# A nanobody against the strand face of a HicA family toxin

The surface covered by this nanobody was a patch of beta strands and adjoining loops on a type II toxin-antitoxin system HicA family toxin from Thermoproteota. Leucine and valine side chains lay there among arginines, beside a turn containing proline, serine and glycine.

Target sequence: MPVGRRYTAYRRVVEELGLRQLDVYRYKDHDELRLLTPSGEVKLVKLPRRRDEMTVEEFREFLRRELGL

Starting nanobody: QVQLVESGGGLVQAGGSLRLSCAASGFTNDNYVVAWFRRAPGKEREFVAAIALKGGILFYTDSVKGRFTISRDHAKNTVSLQMNSLRPEDTAVYYCAALDLSSGSSNTYRYWGQGTRVTVSA

The predicted pose of the binder on its target:
């Protein structure tokens, strides 16, 4: 099973917030996302855990708080 | 050293088309985002469209979706903005900018062209 299908809901959240996912960096205990914002900026966002250890709603709220959305 | 030079601006009637080009030199790899920004008289610079060279990821501001197309041509050192169905509100100086994804924590567009003027008459 391609790994990307596991994370489709998370990518959808990113796009719903008006962002575009450029890269994902997977570490032992967390993920980092490189995101393109509506102002054209690129942000590197460190998640507190891996995406599969967060509900989609936790993920959405974290991104909203971290990016001031 | 990265250098960007825009071309293709001009005067066009509403409903018309223009193709802008950004000649880029000094890229040593594909770890760049190349973007078009524009500044209308009396307004702040605003994002128009971007292409992440690695992976070809595209992003457009809502007001240009379906009308503008950003692309990288075969030269790999040229990024173009095809602007169709132009409107008077598209009148602005258009800037090509580049952001080095391999550089520091700021992720800021450090390289800018001098701009090319687009005027769309009613």
């Amino acid at each position: 099973m391609p790994v990307g299908r596991r994370y489709t809901a998370y990518r959808r959240v990113v796009e719903e917030l008006g962002l575009r996912q450029l890269d994902v960096y997977r570490y032992k205990d967390h993920d980092e996302l490189r995101l393109l914002t509506p102002s054209g900026e690129v942000k590197l966002v460190k998640l507190p855990r891996r995406r599969d250890e967060m509900t989609v709603e936790e993920f959405r709220e974290f991104l909203r708080r971290e990016l001031g959305l | 050293q990265v250098q960007l030079v825009e071309s293709g601006g001009g005067l066009v009637q509403a409903g018309g088309s223009l193709r802008l080009s950004c000649a880029a030199s000094g890229f040593t790899n594909d770890n760049y985002v190349v973007a078009w920004f524009r500044r209308a008289p009396g307004k702040e610079r605003e994002f128009v469209a971007a292409i992440a060279l690695k992976g070809g990821i595209l992003f457009y501001t809502d007001s240009v979706k379906g009308r503008f197309t950003i692309s990288r041509d075969h030269a790999k050192n040229t990024v173009s903005l095809q602007m169709n169905s132009l409107r008077p509100e598209d009148t602005a100086v258009y800037y090509c900018a580049a952001l080095d994804l391999s550089s520091g924590s700021s992720n800021t567009y450090r390289y800018w062209g001098q701009g090319t003027r687009v005027t769309v008459s009613a």

All structures and binding outcomes here were computational predictions, and none was measured. Residues are numbered sequentially along each chain, without an antibody numbering scheme. Every change was made in the binder, and each step was compared with the template, the best design up to that point.

## CDR2 and CDR3 across the strands

Step 1 combined F59W in CDR2 with L99V in CDR3. F59 had rested against target R20, L36, T37 and P38, and L99 against target V42. Predicted binding was essentially unchanged, and the template was kept. W59 covered much the same patch and hydrogen-bonded to the backbone of target T37, while V99 still met V42. The pair could have been two neutral changes or two that cancelled.

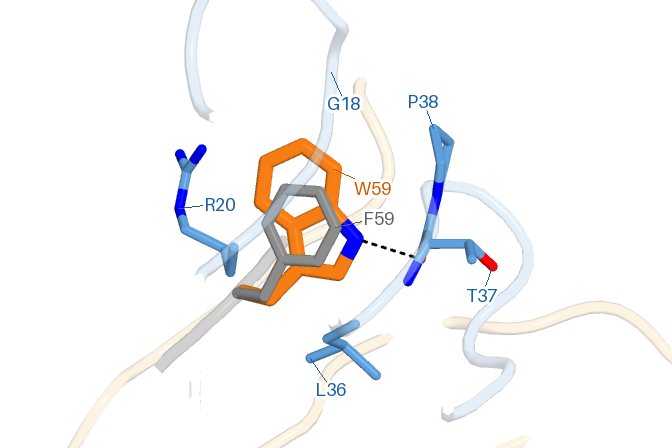
F59W beside target G18, R20, L36, T37 and P38, with the old side chain gray, the new one orange and target residues blue. Here and below, any dashes link polar atoms that lie close in one sampled model; the text counts only contacts that most of the models share.

Step 2 made the CDR3 change L101S. The leucine had lain against target R34 and V42, with a hydrogen bond from its backbone to R34. The predicted effect was strongly negative, and the variant could not be placed reliably on the target. Serine has the same backbone groups, so the likely loss was the nonpolar side chain, which may also have held that backbone in position.

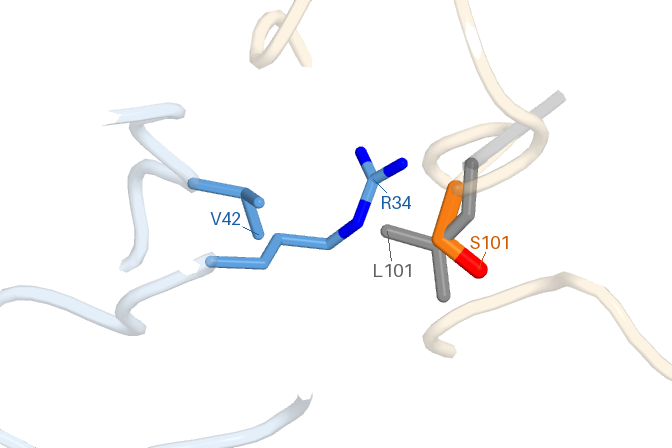
L101S laid onto the template's pose, near target R34 and V42.

Step 3 introduced L99V alone, shortening a side chain that touched target V42. Predicted binding improved, and this design became the template. V99 only grazed V42, but binder S106 gained a hydrogen bond to target R34. A smaller residue perhaps let CDR3 settle more favorably. The result also suggested that F59W had offset a benefit in step 1.

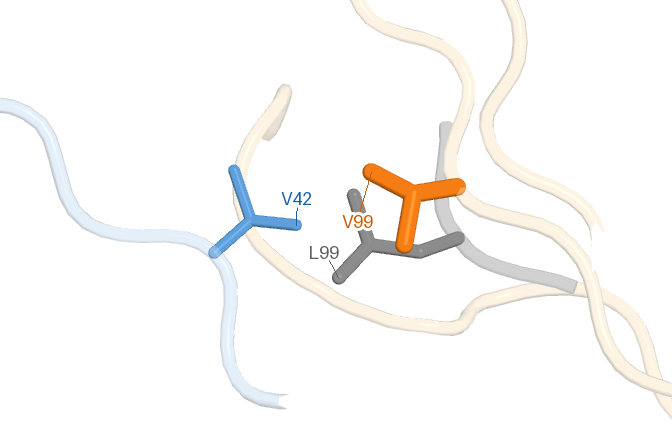
L99V next to target V42.

## Around the target's turn

In step 4, Y109V replaced a CDR3 tyrosine that lay over target G40 and hydrogen-bonded to its backbone. Predicted binding was greatly reduced. The nanobody took a different pose, with V109 making no lasting target contact. Glycine leaves its backbone accessible to a flat ring and a hydroxyl, and a short, branched valine probably could not replace either interaction.

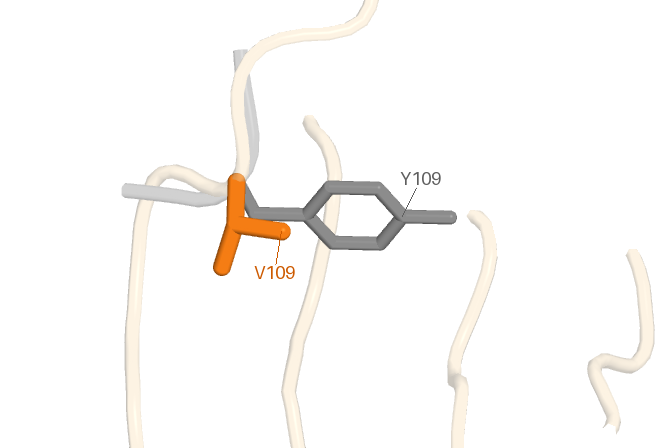
Y109V, with the earlier binder laid onto the variant's pose.

Step 5 paired F59V with Y109F. F59 had touched target R20 and the stretch from L36 to P38, while Y109 had held target G40. The predicted effect was negative. Again the pose shifted, and neither new residue kept a consistent contact. Losing the tyrosine hydroxyl or shortening residue 59 could each have loosened the hold around the turn, and their effects could not be separated.

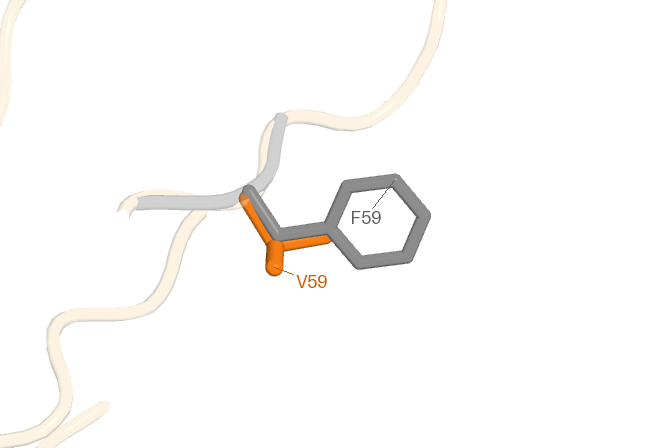
F59V, with the earlier binder superimposed on the variant's pose.

## The strand face around target L36 and V42

Step 6 brought together F59Q and the CDR3 change N107W. F59 had covered the patch around target L36, and N107 had touched target V42 and hydrogen-bonded to target R34. Predicted binding fell sharply, and no dependable pose emerged. Glutamine brought a polar amide to a largely nonpolar contact, while tryptophan added bulk and removed an oxygen able to accept a bond from arginine. Either might have been responsible.

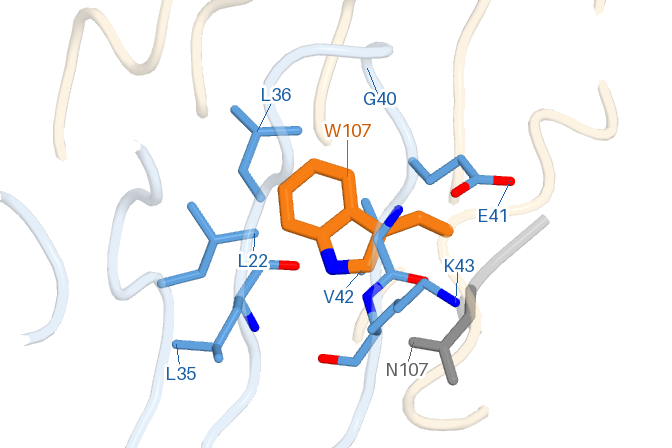
N107W laid onto the template's pose, among target residues including L22, L36, G40, V42 and K43.

Step 7 changed CDR1 with V33F, at a valine that only brushed target L22 and V42. The predicted effect was large and negative, leaving the binder's placement uncertain. Light contact need not mean spare room, and the phenyl ring was probably too big for the space between the binder and the strands.

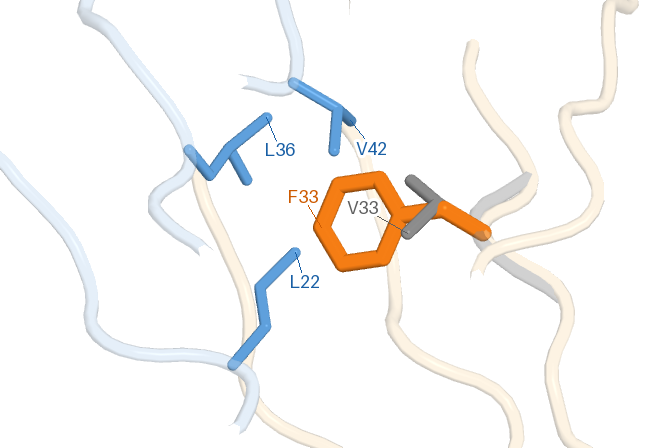
V33F laid onto the template's pose, near target L22, L36 and V42.

Step 8 combined F59L and N107Y. F59 had spanned target R20, L36, T37 and P38, and N107 had linked target R34 and V42. Predicted binding was improved, so both changes joined V99 in the template. L59 touched just R20 and L36, while Y107 kept the hydrogen bond to R34 and lay against both R34 and V42. Elsewhere in the binder, the L58 backbone bonded to target R20, L101 met target V42, and S106 lost its bond to R34. The smaller leucine may have let the CDR2 backbone approach R20, although this step alone could not divide the credit.

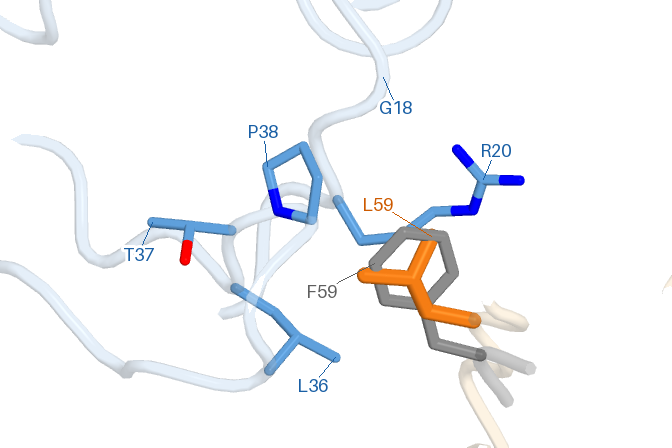
F59L beside target G18, R20, L36, T37 and P38.

In step 9 the changes were V33I and L59Q. V33 had lightly touched target L22, L36 and V42, and L59 had leaned on target R20 and L36. Predicted binding was much reduced, with no trustworthy model of the complex. Both variants carrying Q59 had now fared badly, consistent with a preference for a nonpolar residue there, but crowding by I33 was also possible.

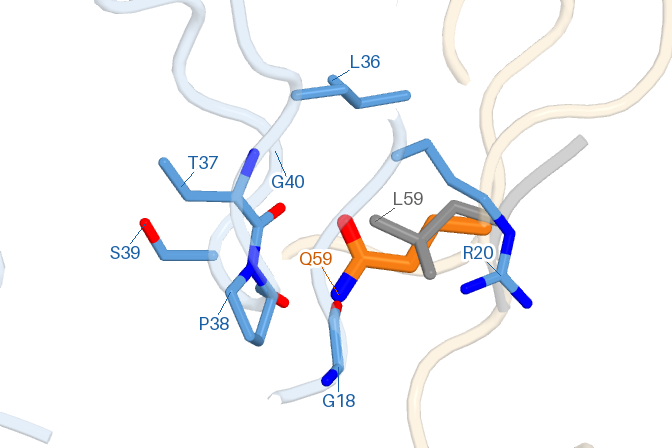
L59Q laid onto the template's pose, with target G18, R20 and L36 through G40.

## CDR2 over target L22

Step 10 joined A52V in CDR2 with Y107F. A52 had just reached target L22, while Y107 had bonded to target R34 and rested on R34 and V42. The predicted effect was strongly negative. F107 kept the packing without the hydrogen bond, V52 skimmed target L22 and L36, and binder I57 lost contact with L22. The missing hydroxyl and displacement of I57 by the larger valine were both plausible causes.

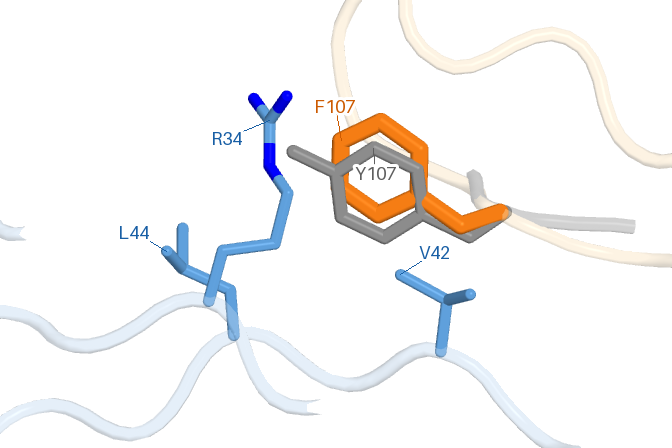
Y107F beside target R34, V42 and L44.

Step 11 made I57H, at a CDR2 isoleucine lying across target R20 and L22. This reduced predicted binding. H57 retained only L22, and new contacts from binder F47 to target P38 and from binder L59 to target T37 did not compensate. An aliphatic side chain probably suited the leucine and the arginine's hydrocarbon stem better than a polar ring did.

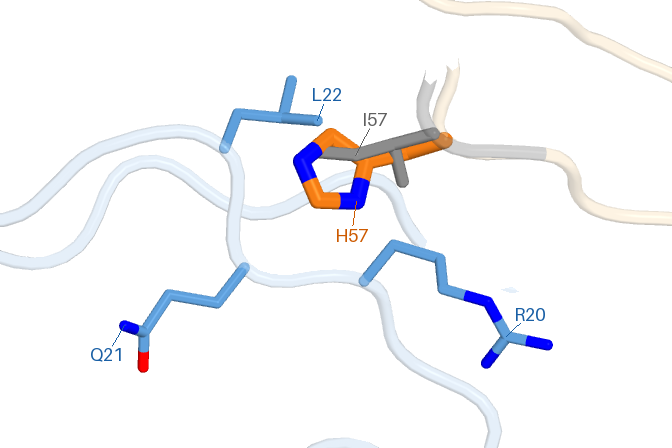
I57H beside target R20, Q21 and L22.

## Beside target R34 and R20

Step 12 introduced L101Q, where leucine had contacted target R34 and V42 and bonded to R34 through its backbone. Predicted binding dropped steeply, and the pose could not be settled. Since both a small and a longer polar residue had given this result, the position appeared to need leucine's nonpolar character as well as its reach.

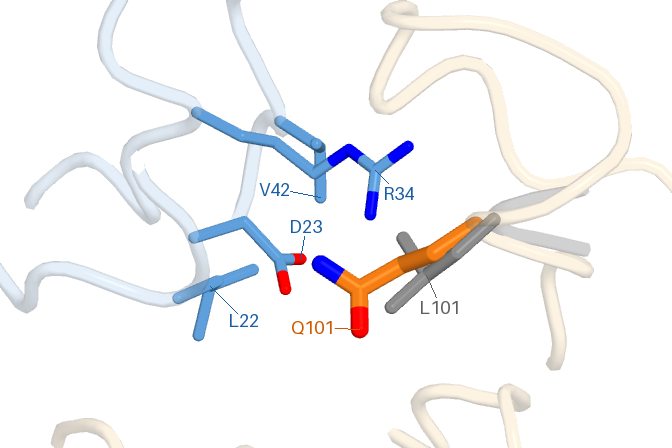
L101Q laid onto the template's pose, near target L22, D23, R34 and V42.

Step 13 was L59D, at the leucine touching target R20 and L36. The predicted effect was severely negative, with no reliable placement of the binder. Aspartate can pair with arginine, but a nearby charge does not guarantee a salt bridge. Burying a carboxylate against target L36 probably cost more than any attraction to R20 returned.

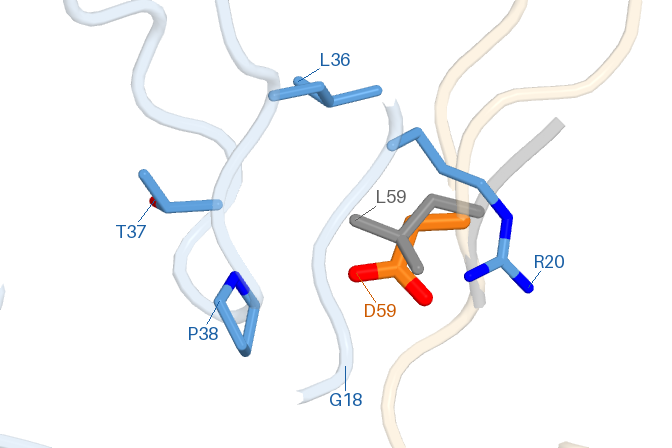
L59D laid onto the template's pose, near target G18, R20, L36, T37 and P38.

Step 14 combined L58T in CDR2 with S105T in CDR3. L58 had bonded to target R20 through its backbone, and S105 had made no persistent target contact. The predicted effect was positive, and both changes entered the template. T58 preserved the backbone bond, T105 reached target L44, and binder A50 came against target L36. The added methyl group of T105 may have extended the nonpolar interface, though T58 could also have helped by adjusting CDR2.

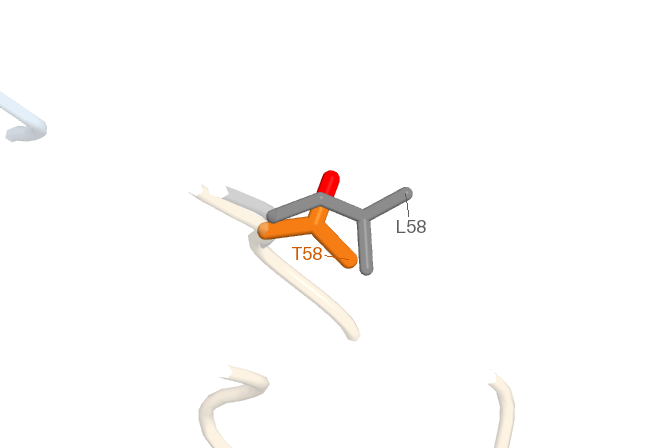
L58T in the binder, with no target residue close enough to be drawn.

## The target's L36 and V42 patches

Step 15 restored the starting phenylalanine with L59F, where leucine had met target R20 and L36. Predicted binding was reduced. The ring touched more of the target, reaching L19, R20, L36, T37 and P38, but binder A50 lost its contact with L36. Its bulk probably kept neighboring parts of CDR2 from seating closely, so broader contact by one residue did not make a better interface.

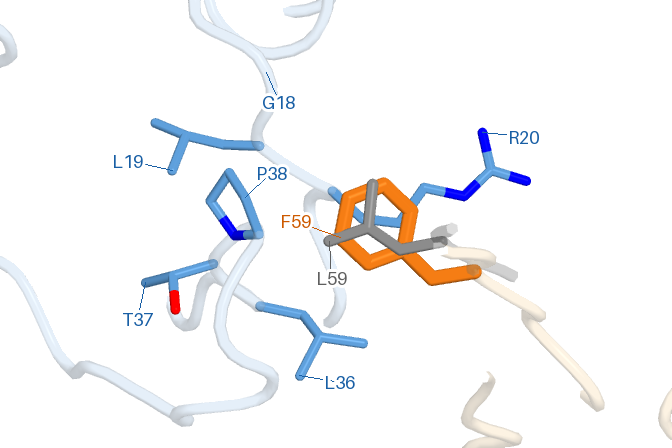
L59F beside target G18, L19, R20, L36, T37 and P38.

Step 16 coupled L59F with Y107S. L59 had rested on target R20 and L36, while Y107 had bonded to target R34 and lain along R34, V42 and K43. Predicted binding was greatly reduced. F59 again spread to target T37 and P38 as binder A50 lost L36, and S107 touched only V42. Because the drop exceeded that for L59F alone, serine seemed to add a cost, probably by being too short to reach R34.

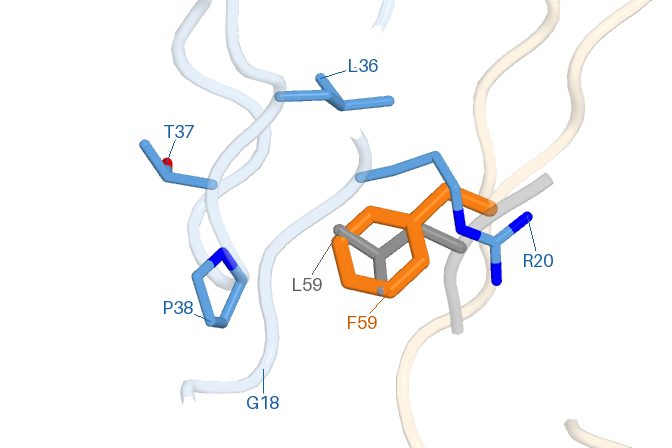
L59F among target G18, R20, L36, T37 and P38.

Step 17 made Y107N alone, removing the ring that contacted target R34, V42 and K43. Predicted binding stayed about level, and the template kept its tyrosine. N107 still hydrogen-bonded to R34 and touched V42, while binder V99 gained packing against V42 and binder L101 lost it. The bond to R34 thus appeared more important than the ring. Together with step 15, this pointed to F59L as the likelier source of the gain in step 8.

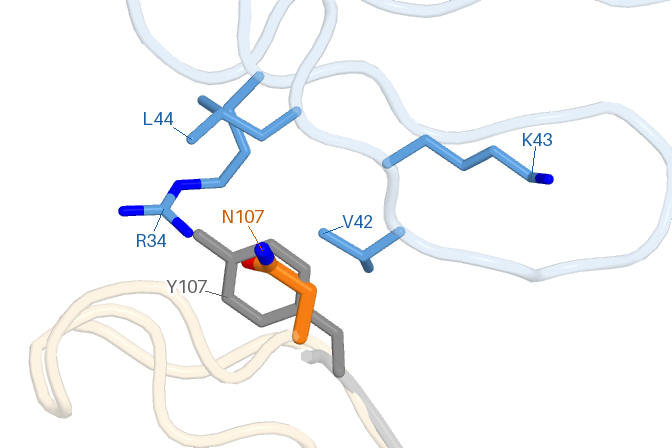
Y107N beside target R34, V42, K43 and L44.

Step 18 paired L59F with V99L. L59 had contacted target R20 and L36, and V99 had only grazed target V42. The predicted effect was strongly negative. F59 added target T37 and P38, binder A50 again lost L36, and L99 pressed more fully on V42. The loss was greater than with L59F alone, agreeing with step 3 that valine probably let CDR3 fit better than leucine did.

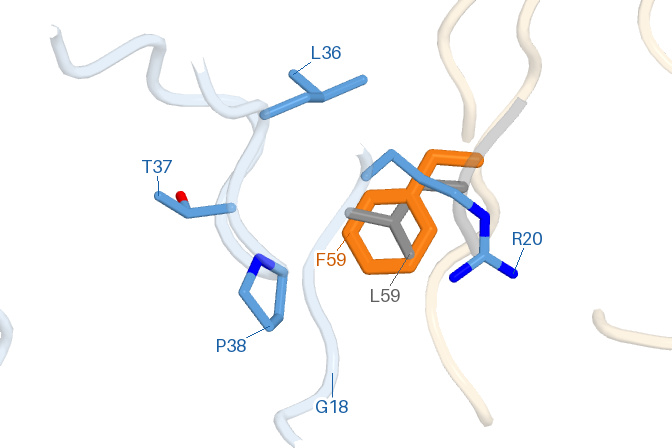
L59F with target G18, R20, L36, T37 and P38.

## The interface as a whole

The best design was the template from step 14, carrying L58T, F59L, L99V, S105T and N107Y. Its predicted binding was greatly improved over the start, and its interface was modelled with confidence.

Final nanobody: QVQLVESGGGLVQAGGSLRLSCAASGFTNDNYVVAWFRRAPGKEREFVAAIALKGGITLYTDSVKGRFTISRDHAKNTVSLQMNSLRPEDTAVYYCAAVDLSSGTSYTYRYWGQGTRVTVSA

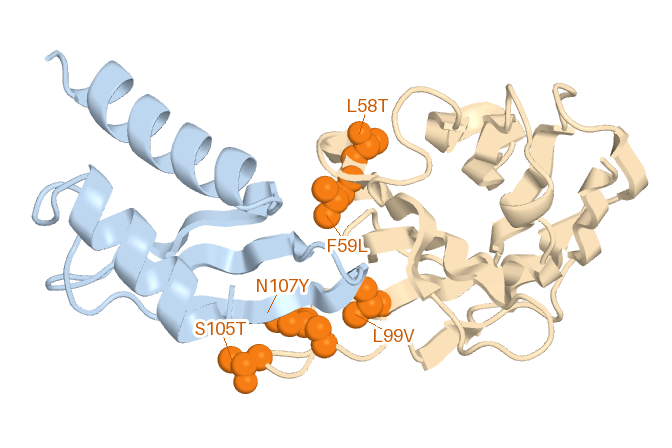
The whole final complex, with the target pale blue, the binder pale orange and side chains that differ from the start as orange spheres.

The predictions favored moderately sized aliphatic side chains across the strands: binder I57 on target R20 and L22, L59 on target R20 and L36, and L101 on target R34 and V42. Small binder residues, V33, A50, A52 and V99, completed that surface. Binder F47 in the framework covered the target's turn and T105 reached target L44, though neither was tested alone.

They also favored hydrogen bonds around this packing. Target R20 and R34 met the binder backbone at positions 58 and 101, and binder Y109 bonded to the backbone of target G40. Binder position 107 did best with a side chain able to bond to R34, with tyrosine and asparagine serving about equally.

The changes to avoid, according to these predictions, were polar or charged residues at binder positions 57, 59 and 101, extra bulk at 33, 59 and 99, and loss of the tyrosine at 109. On this surface, a side chain that left room for its neighbors was often favored over one that touched more of the target.